The target is an archaeal protein adenylyltransferase, or possibly one domain of it: MNRKQIAEEFSKSIDYPEIDKIILFGSVARGEDTEESDIDLLIVSGKKRETKDKLMRKVSDTLLKFGVYISAKVISKEEYENLENTHFISNIKREGVVLG

The starting binder is a nanobody, numbered sequentially along its chain: QVQLVESGGGLVQPGGSLRLSCAASGFTISDYYMTWVRQAPGKGPEWIADISTYGDTHRDDSTKGRFTISRDNAKNTLYLQMTSLKPEDTALYYCTALQFPDDDFGSIIFYRGPGTQVTVSS

Backbone model:
């Protein structure tokens, strides 16, 4: 499986009710990934800490199975809306690929 | 310098018990999500148990309560207590450490030990 396919399968595995949005960004989203690239995900959640805790096993499983790092950044809906003047959020809104 | 070193494996008869240790240096294990994983020859890695930074534990239901994870923060060491061992438990057992950074923009930290062999045979 390539990194985009791994990101898609990971997104399906975390279909938690508190997650509003899962966005793939970075080199995989741009199609510029290498064998050493991380999978960068932004996860918008109504329950940041609960989402992070649930993600730990899934991220660990992906590392062990595929040798691929998932760099998951978990933010609130308010943070997502209120940070649009930052380069980070602005770039994600421009280049991101919504997975869920 | 970060290191995870497993020990306590070996040859054991069916029905036996073993206690595996995973000694950590270069980081504080209570700050990390810690797991035990096993891998038999020709098979993929299989998660066995984990312990959160808050001390909450979870374990694979398929082992039917035979394996228990714990940690000793003073010794910076993770443990796996195994009982009622069966031939299908034969595998390389290793620990992992995972941390999400305190800020949401940092990189994930992941460490993996070299493992200790457990062989269950008559």
């Amino acid at each position: 499986m390539n990194r985009k396919q791994i990101a898609e399968e990971f997104s399906k595995s975390i279909d938690y009710p508190e997650i509003d949005k899962i966005i793939l960004f970075g080199s995989v989203a741009r199609g510029e990934d290498t064998e050493e690239s991380d999978i960068d995900l932004l996860i918008v959640s109504g329950k940041k800490r609960e989402t992070k805790d649930k993600l730990m096993r899934k991220v660990s499983d992906t590392l062990l199975k595929f040798g691929v790092y998932i760099s998951a950044k978990v933010i609130s809906k308010e943070e997502y809306e209120n940070l649009e003047n930052t380069h980070f959020i602005s770039n994600i809104k421009r280049e991101g690929v919504v997975l869920g | 310098q970060v290191q995870l070193v497993e020990s306590g494996g070996g040859l054991v008869q069916p029905g036996g018990s073993l206690r595996l240790s995973c000694a950590a240096s270069g980081f504080t294990i209570s700050d990390y999500y810690m797991t035990w994983v096993r891998q038999a020859p020709g098979k993929g890695p299989e998660w066995i148990a984990d312990i959160s930074t808050y001390g909450d534990t979870h374990r694979d239901d398929s082992t039917k309560g035979r394996f228990t994870i714990s940690r000793d923060n003073a010794k910076n060491t993770l443990y796996l207590q195994m009982t009622s061992l069966k031939p299908e438990d034969t595998a390389l057992y290793y620990c992992t450490a995972l941390q999400f950074p305190d800020d949401d923009f940092g990189s994930i930290i992941f460490y993996r030990g070299p493992g200790t062999q457990v062989t269950v045979s008559s």

All structures and effects described here come from computational prediction of the complex, not from measurement.

The first candidate carries Ile108Gln in the binder's CDR3, where the isoleucine rests against Ser71 on a target strand. The change is predicted to be damaging, and the starting design remains the baseline. The binder can no longer be placed reliably, so its contacts offer no explanation, although the site may prefer a compact nonpolar side chain.

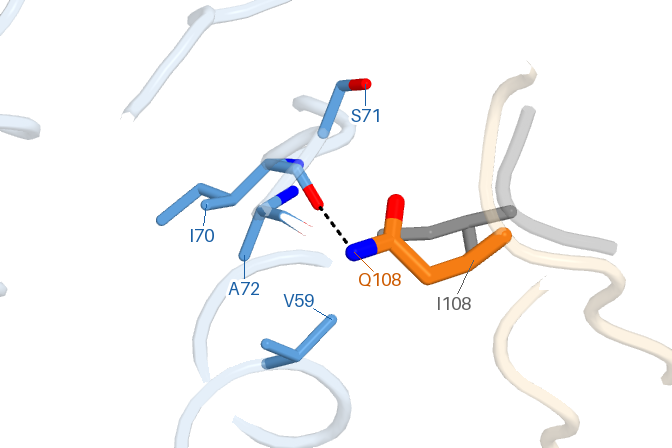
Ile108Gln is shown near target Ile70, Ser71 and Ala72, with the old side chain in gray, the new one in orange and target residues in blue. The close-ups each come from a single predicted structure, whose polar contacts are dashed; the description keeps to bonds found in a majority of the models.

Thr35Asn alters a CDR1 residue that only grazes target Ser60. This candidate comes out far behind in the prediction. No dependable pose emerges, and so slight a contact does not explain the loss; the threonine may instead help support the nanobody's own binding surface.

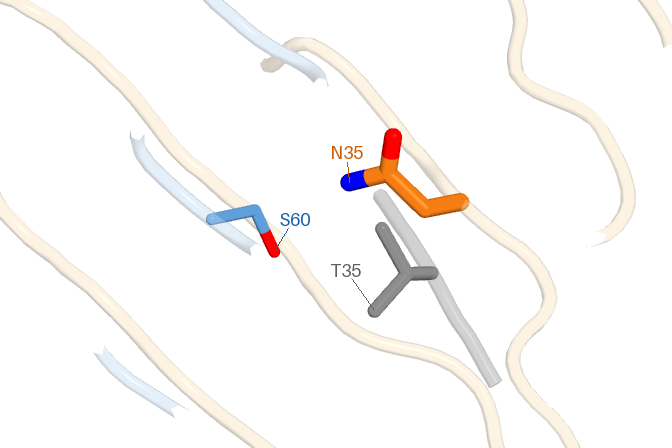
Thr35Asn is shown beside target Ser60.

Gly106Ser adds a small side chain at a CDR3 position with no consistent target contact. It is predicted to be tolerated, without advantage, and is not retained. The serine brushes target Ser71. Binder Asp103 gains a salt bridge to target Lys52 and a backbone hydrogen bond to Lys73, and binder Phe105 gains a backbone bond to Ser71. Binder Phe100, however, loses target Ala72, so gains and losses may cancel.

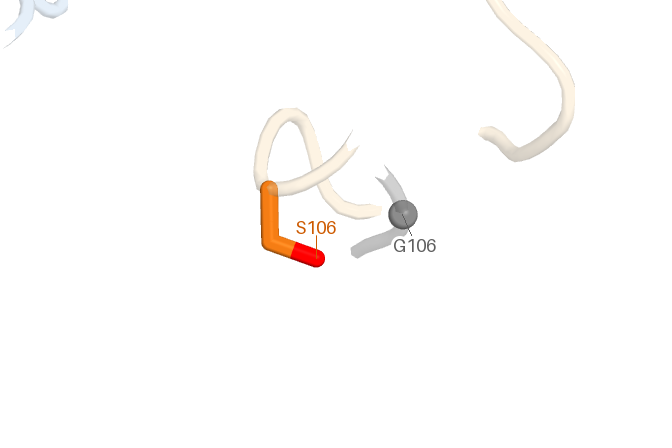
Gly106Ser is shown with the old binder laid onto the new pose.

In CDR1, Tyr33Trp enlarges a ring that lies against Met56 and Arg57 on a target helix. The change is predicted to diminish binding. The resulting pose is too uncertain to interpret, though the indole may be too bulky for this surface.

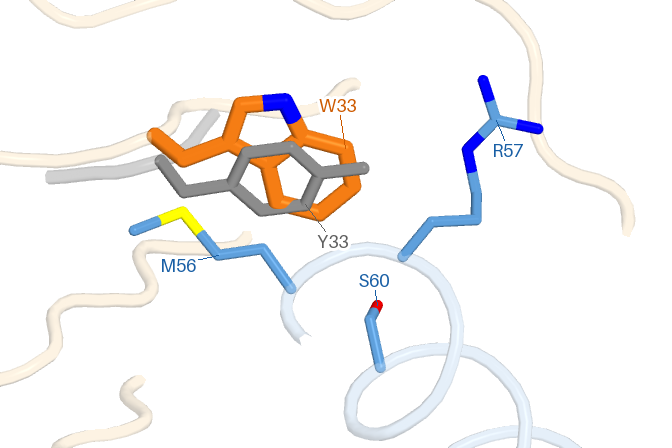
Tyr33Trp appears with target Met56, Arg57 and Ser60.

Asp50Glu lengthens an acidic CDR2 side chain that scarcely reaches target Arg57. The candidate comes out behind in the prediction. Glutamate forms a salt bridge with Arg57 and binder Phe100 picks up target Leu55, but binder Phe110 loses target Leu64. The new ion pair perhaps fails to repay the cost of stripping water from its charges.

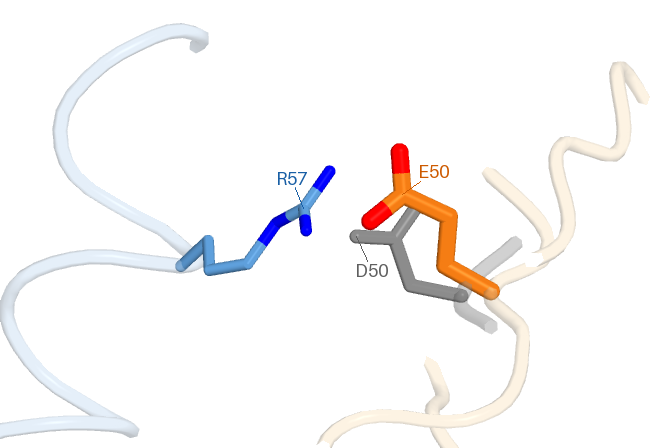
Asp50Glu is shown beside target Arg57.

Asp104Phe replaces a CDR3 aspartate that forms a salt bridge with target Lys52. The change is predicted to be advantageous, and this candidate becomes the baseline. The ring settles among target Leu42, Lys73, Ile75 and Phe88, and the residue makes a backbone hydrogen bond to Lys73. Binder Phe100 gains target Leu55, while binder Phe105 and Phe110 lose target Lys73 and Leu64, respectively. Covering this largely nonpolar patch is probably worth more than the original charge pair.

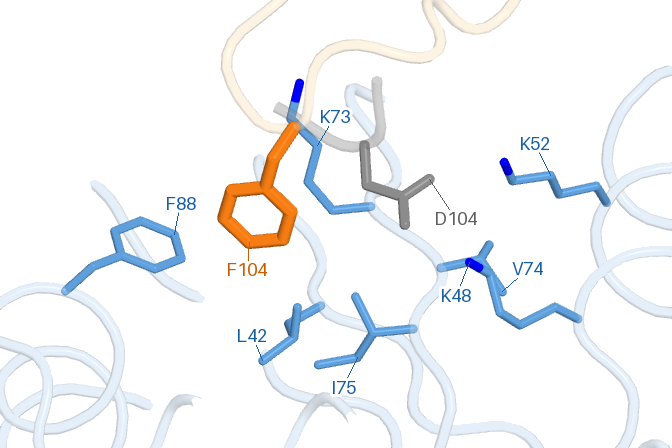
Asp104Phe is shown among target Leu42, Lys52, Lys73, Ile75 and Phe88.

Phe100Tyr adds a hydroxyl to a CDR3 ring touching target Leu55, Met56, Val59 and Ala72. Predicted binding is essentially unchanged, and the baseline stands. Tyrosine keeps all these partners except Leu55 and hydrogen bonds to the Ala72 backbone, while binder Phe110 regains target Leu64. The ring common to both residues seems to be what matters.

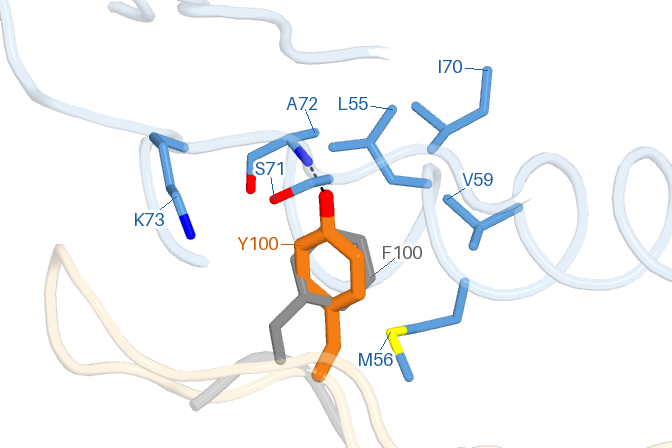
Phe100Tyr appears with target Leu55, Met56, Val59 and Ala72.

The next candidate combines Tyr33Phe + Tyr54Asp. Binder Tyr33 lies against target Met56 and Arg57, while Tyr54 in CDR2 contacts target Arg49 and Asp53 and hydrogen bonds to the former. The pair is predicted to be damaging. Phe33 keeps its partners, Asp54 forms a salt bridge with Arg49, and binder His58 engages Arg57. The loss could reflect the missing hydroxyl at 33 or an acid placed near target Asp53; this candidate cannot separate them.

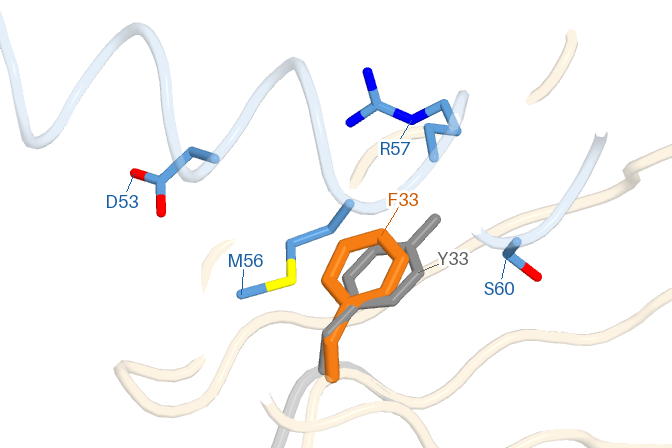
Tyr33Phe is shown near target Asp53, Met56, Arg57 and Ser60.

Asp50Glu + Phe104Glu alters both the marginal contact with target Arg57 and the ring covering target Leu42, Lys73, Ile75 and Phe88. Predicted binding falls sharply, and no reliable arrangement of the complex is found. Asp50Glu is already unfavorable alone, and a carboxylate facing the nonpolar patch plausibly adds to the penalty.

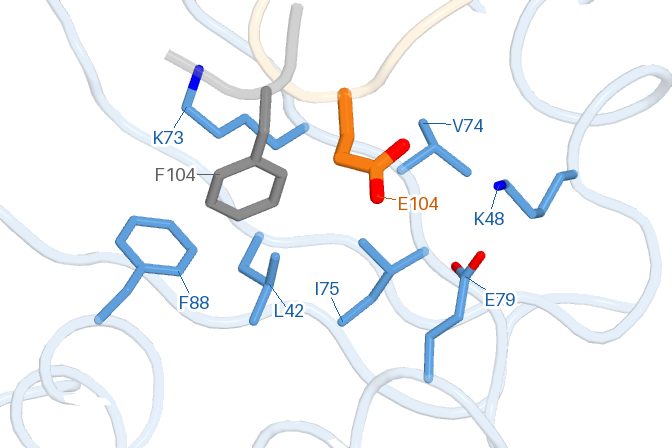
Phe104Glu appears with target Leu42, Lys73, Ile75, Glu79 and Phe88.

Tyr54Asp + Phe104Asp exchanges two binder rings for acids, one beside target Arg49 and Asp53, the other on the patch around target Ile75. This candidate trails the baseline in the prediction. Asp54 has no lasting partner, whereas Asp104 forms salt bridges with target Lys48 and Lys52 but sits near the like-charged Glu79. Ion pairs apparently do not replace the lost packing, though neither change is isolated here.

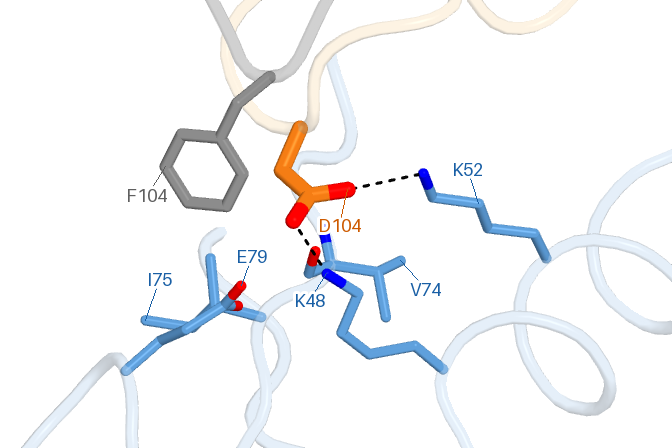
Phe104Asp is shown near target Lys48, Lys52 and Glu79, with the old binder laid onto the new pose.

Within CDR2, Ser52Asn + Tyr54Arg replaces a serine without a stable target contact and the tyrosine beside target Arg49 and Asp53. Together they are predicted to boost binding, and both enter the baseline. Arg54 forms a salt bridge with Asp53 and lies against Arg49 despite their like charges, and binder Phe110 recovers target Leu64. Asn52 still lacks a partner, which makes the salt bridge a plausible explanation, but the gain can only be assigned to the pair.

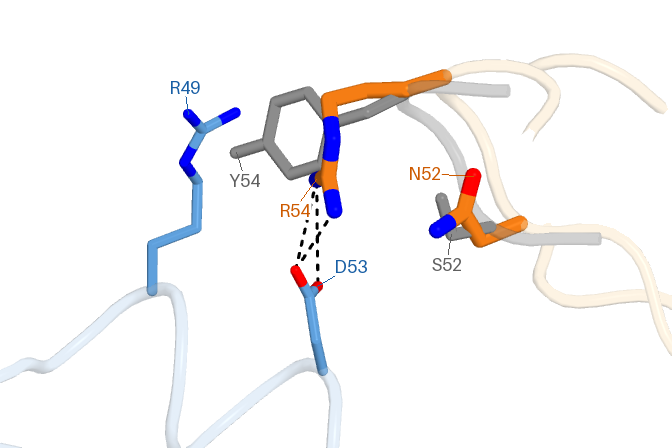
Ser52Asn + Tyr54Arg is shown with target Arg49 and Asp53.

On this baseline, Phe100Tyr modifies a ring contacting target Met56, Val59 and Ala72. The candidate comes out level in the prediction and is not carried forward. Those contacts persist, and the tyrosine now hydrogen bonds to the backbone of target Ile70. Such a bond may merely replace one made with water.

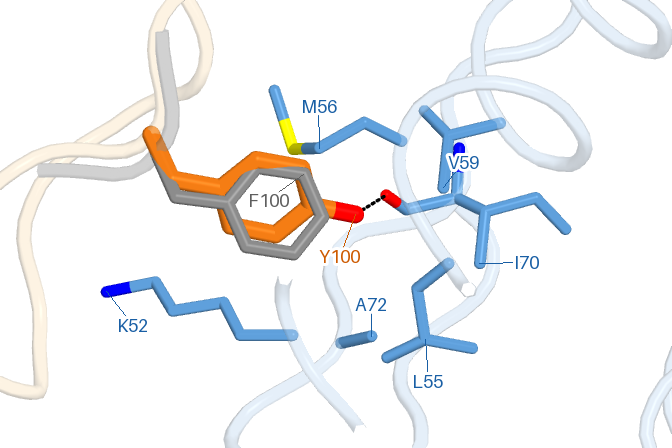
Phe100Tyr appears with target Met56, Val59, Ile70 and Ala72.

Phe104Asp alone restores the starting residue in place of the ring on target Leu42, Lys73, Ile75 and Phe88. It is predicted to diminish binding. The aspartate finds no regular partner, and although binder Phe105 picks up Lys73, binder Phe100 loses target Ala72. This supports the inference that position 104 contributes through nonpolar packing.

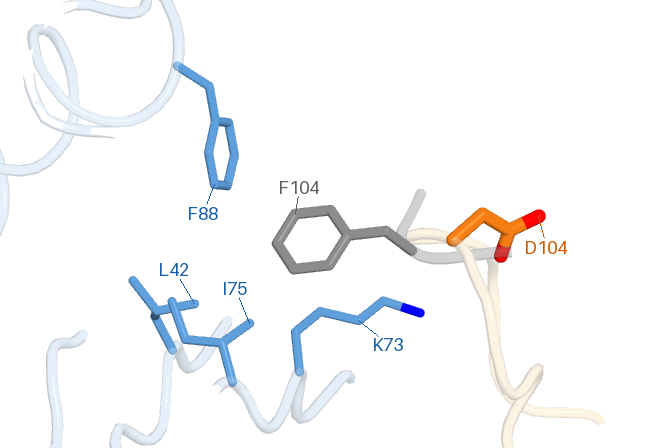
Phe104Asp is shown among target Leu42, Lys73, Ile75 and Phe88.

Arg54Asp reverses the charge of the binder residue that pairs with target Asp53 and leans on Arg49. The prediction places it behind the baseline. Asp54 holds no persistent contact, and binder Leu98 and Phe104 lose target Ser60 and Leu42, respectively. A short acid probably offers too little packing and is repelled by Asp53, even with Arg49 nearby.

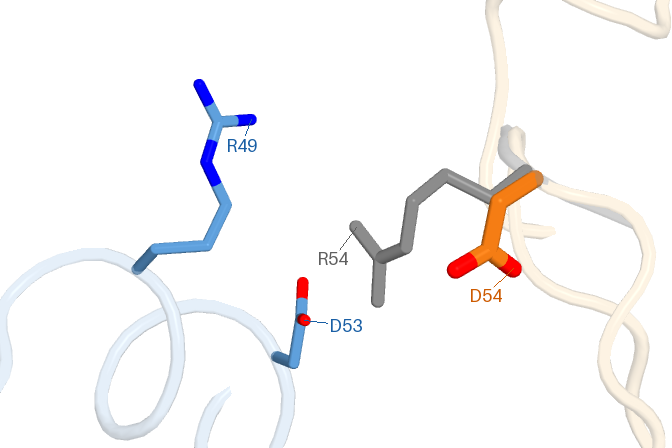
Arg54Asp is shown beside target Arg49 and Asp53.

Tyr33Phe + Phe100Tyr removes a hydroxyl from the ring on target Met56 and Arg57 and adds one to the ring on target Met56, Val59 and Ala72. The combination is predicted to be damaging. Both rings keep their partners, Tyr100 bonds to the backbone of target Ile70 and Ala72, and binder Asp50 and His58 engage Arg57. These contacts do not explain the loss. Since Phe100Tyr alone is tolerated, suspicion falls on Tyr33Phe or on an interaction between the changes.

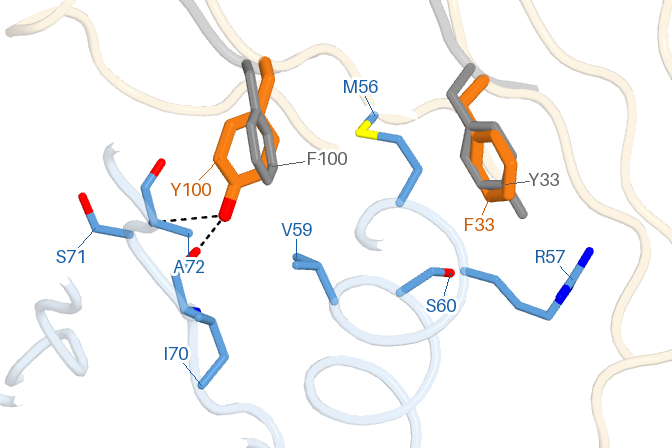
Tyr33Phe + Phe100Tyr appears with target Met56, Arg57, Val59, Ile70 and Ala72.

Leu98Val shortens a CDR3 side chain lying across Met56, Val59 and Ser60 of the target helix. It comes out far behind in the prediction. Valine reaches only Met56, and binder Phe100 and Phe110 lose target Val59 and Tyr69, respectively. New contacts from binder Asp50 to target Arg57 and from Phe110 to Ser60 do not compensate. Leucine's reach appears to organize the surrounding hydrophobic cluster.

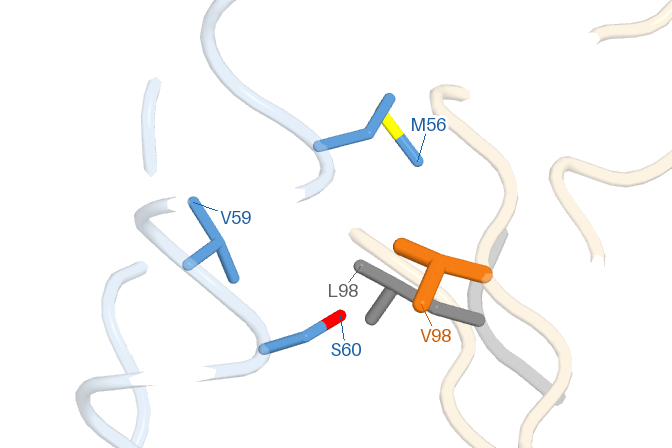
Leu98Val is shown against target Met56, Val59 and Ser60.

Tyr33Phe + Arg54Trp changes the tyrosine on target Met56 and Arg57 together with the arginine beside target Arg49 and Asp53. Binding is predicted to diminish. Phe33 retains its packing and Trp54 lies on Arg49, but the salt bridge to Asp53 is gone. Binder Asp50 and His58 gain contact with Arg57, and binder Phe100 with target Lys52. The missing salt bridge, the missing hydroxyl or both could be responsible.

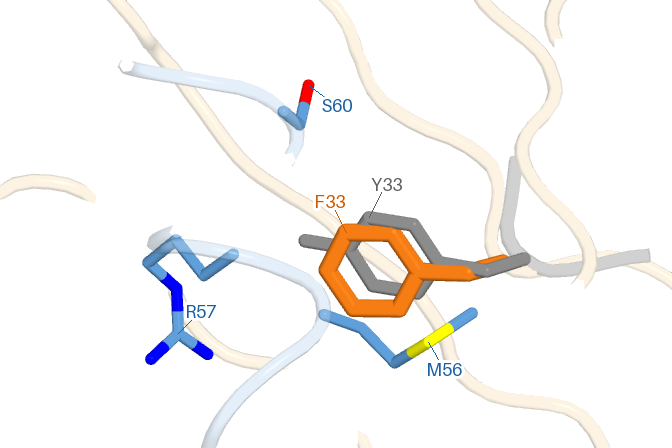
Tyr33Phe appears with target Met56, Arg57 and Ser60.

Ile108Pro replaces the CDR3 isoleucine, which in this baseline touches target Tyr69 and Ser71. The candidate comes out ahead in the prediction and becomes the baseline. Proline keeps both partners and adds target Ile70. Binder Asp103 gains a backbone hydrogen bond to target Lys73, and binder Ser107 bonds to target Asp38. The compact ring may hold the loop in a shape that suits the target strand.

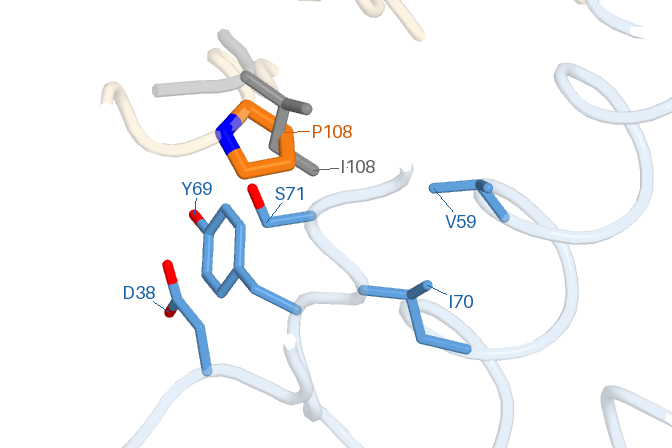
Ile108Pro is shown near target Asp38, Tyr69, Ile70 and Ser71.

Pro108Arg puts a long, charged side chain where proline meets target Tyr69, Ile70 and Ser71. The change is predicted to be severely damaging. Arginine forms a salt bridge with target Asp38 and still touches Tyr69, but the hydrogen bonds from binder Asp103 and Ser107 disappear, and binder Phe110 loses Tyr69. As with glutamine, a flexible polar residue seems poorly suited to seating this loop.

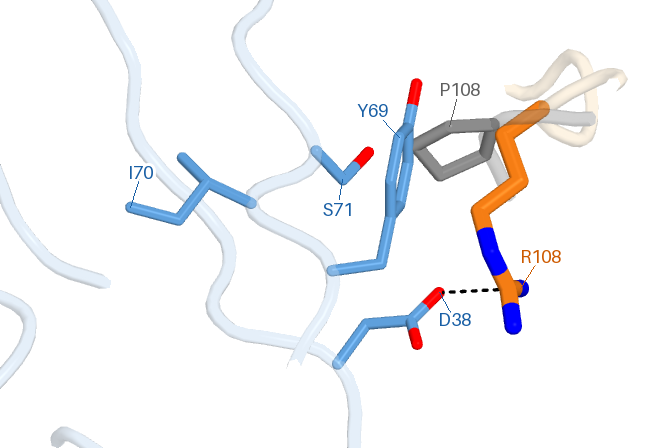
Pro108Arg appears with target Asp38, Tyr69, Ile70 and Ser71.

The best design overall carries Ser52Asn + Tyr54Arg + Asp104Phe + Ile108Pro. It comes out far ahead of the start in the prediction, and its interface is modelled with confidence. Its sequence is: QVQLVESGGGLVQPGGSLRLSCAASGFTISDYYMTWVRQAPGKGPEWIADINTRGDTHRDDSTKGRFTISRDNAKNTLYLQMTSLKPEDTALYYCTALQFPDDFFGSPIFYRGPGTQVTVSS

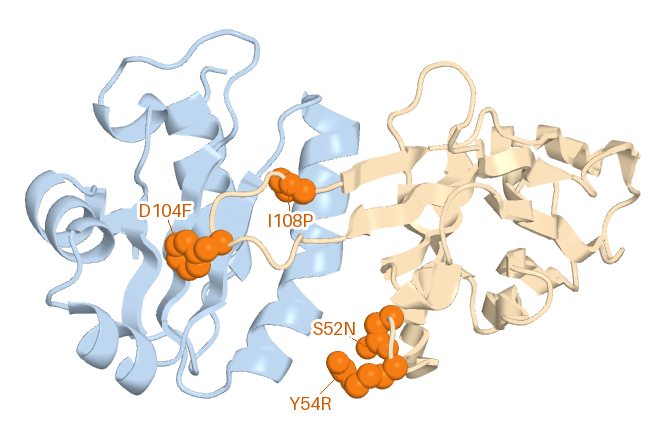
The final complex is shown with the target in pale blue, the binder in pale orange and the side chains that differ from the start as orange spheres.

Against this target, the predictions favor a binder that covers both the helix around Met56 and the neighboring strand with nonpolar side chains. On the helix, binder position 98 needs the reach of leucine, position 100 accepts phenylalanine or tyrosine, and position 33 does best with tyrosine, although phenylalanine is examined there only in combinations. Binder Phe110 and the framework residues Val37, Pro45, Tyr94 and Arg112 gather around target Leu64, but their individual importance is untested.

Along the strand, the predictions favor an aromatic residue at binder position 104, against target Lys73 and Phe88, and proline at 108, against target Tyr69 to Ser71. Backbone hydrogen bonds from CDR3 to Lys73 accompany this packing. Near target Asp53, the favored binder residue is Arg54, introduced together with Asn52.

The predictions disfavor acids at binder positions 54 and 104, long polar side chains at 108, valine at 98, tryptophan at 33, asparagine at 35 and glutamate at 50. An added salt bridge or hydrogen bond is by itself a poor guide to predicted binding, especially when it comes at the expense of close nonpolar packing.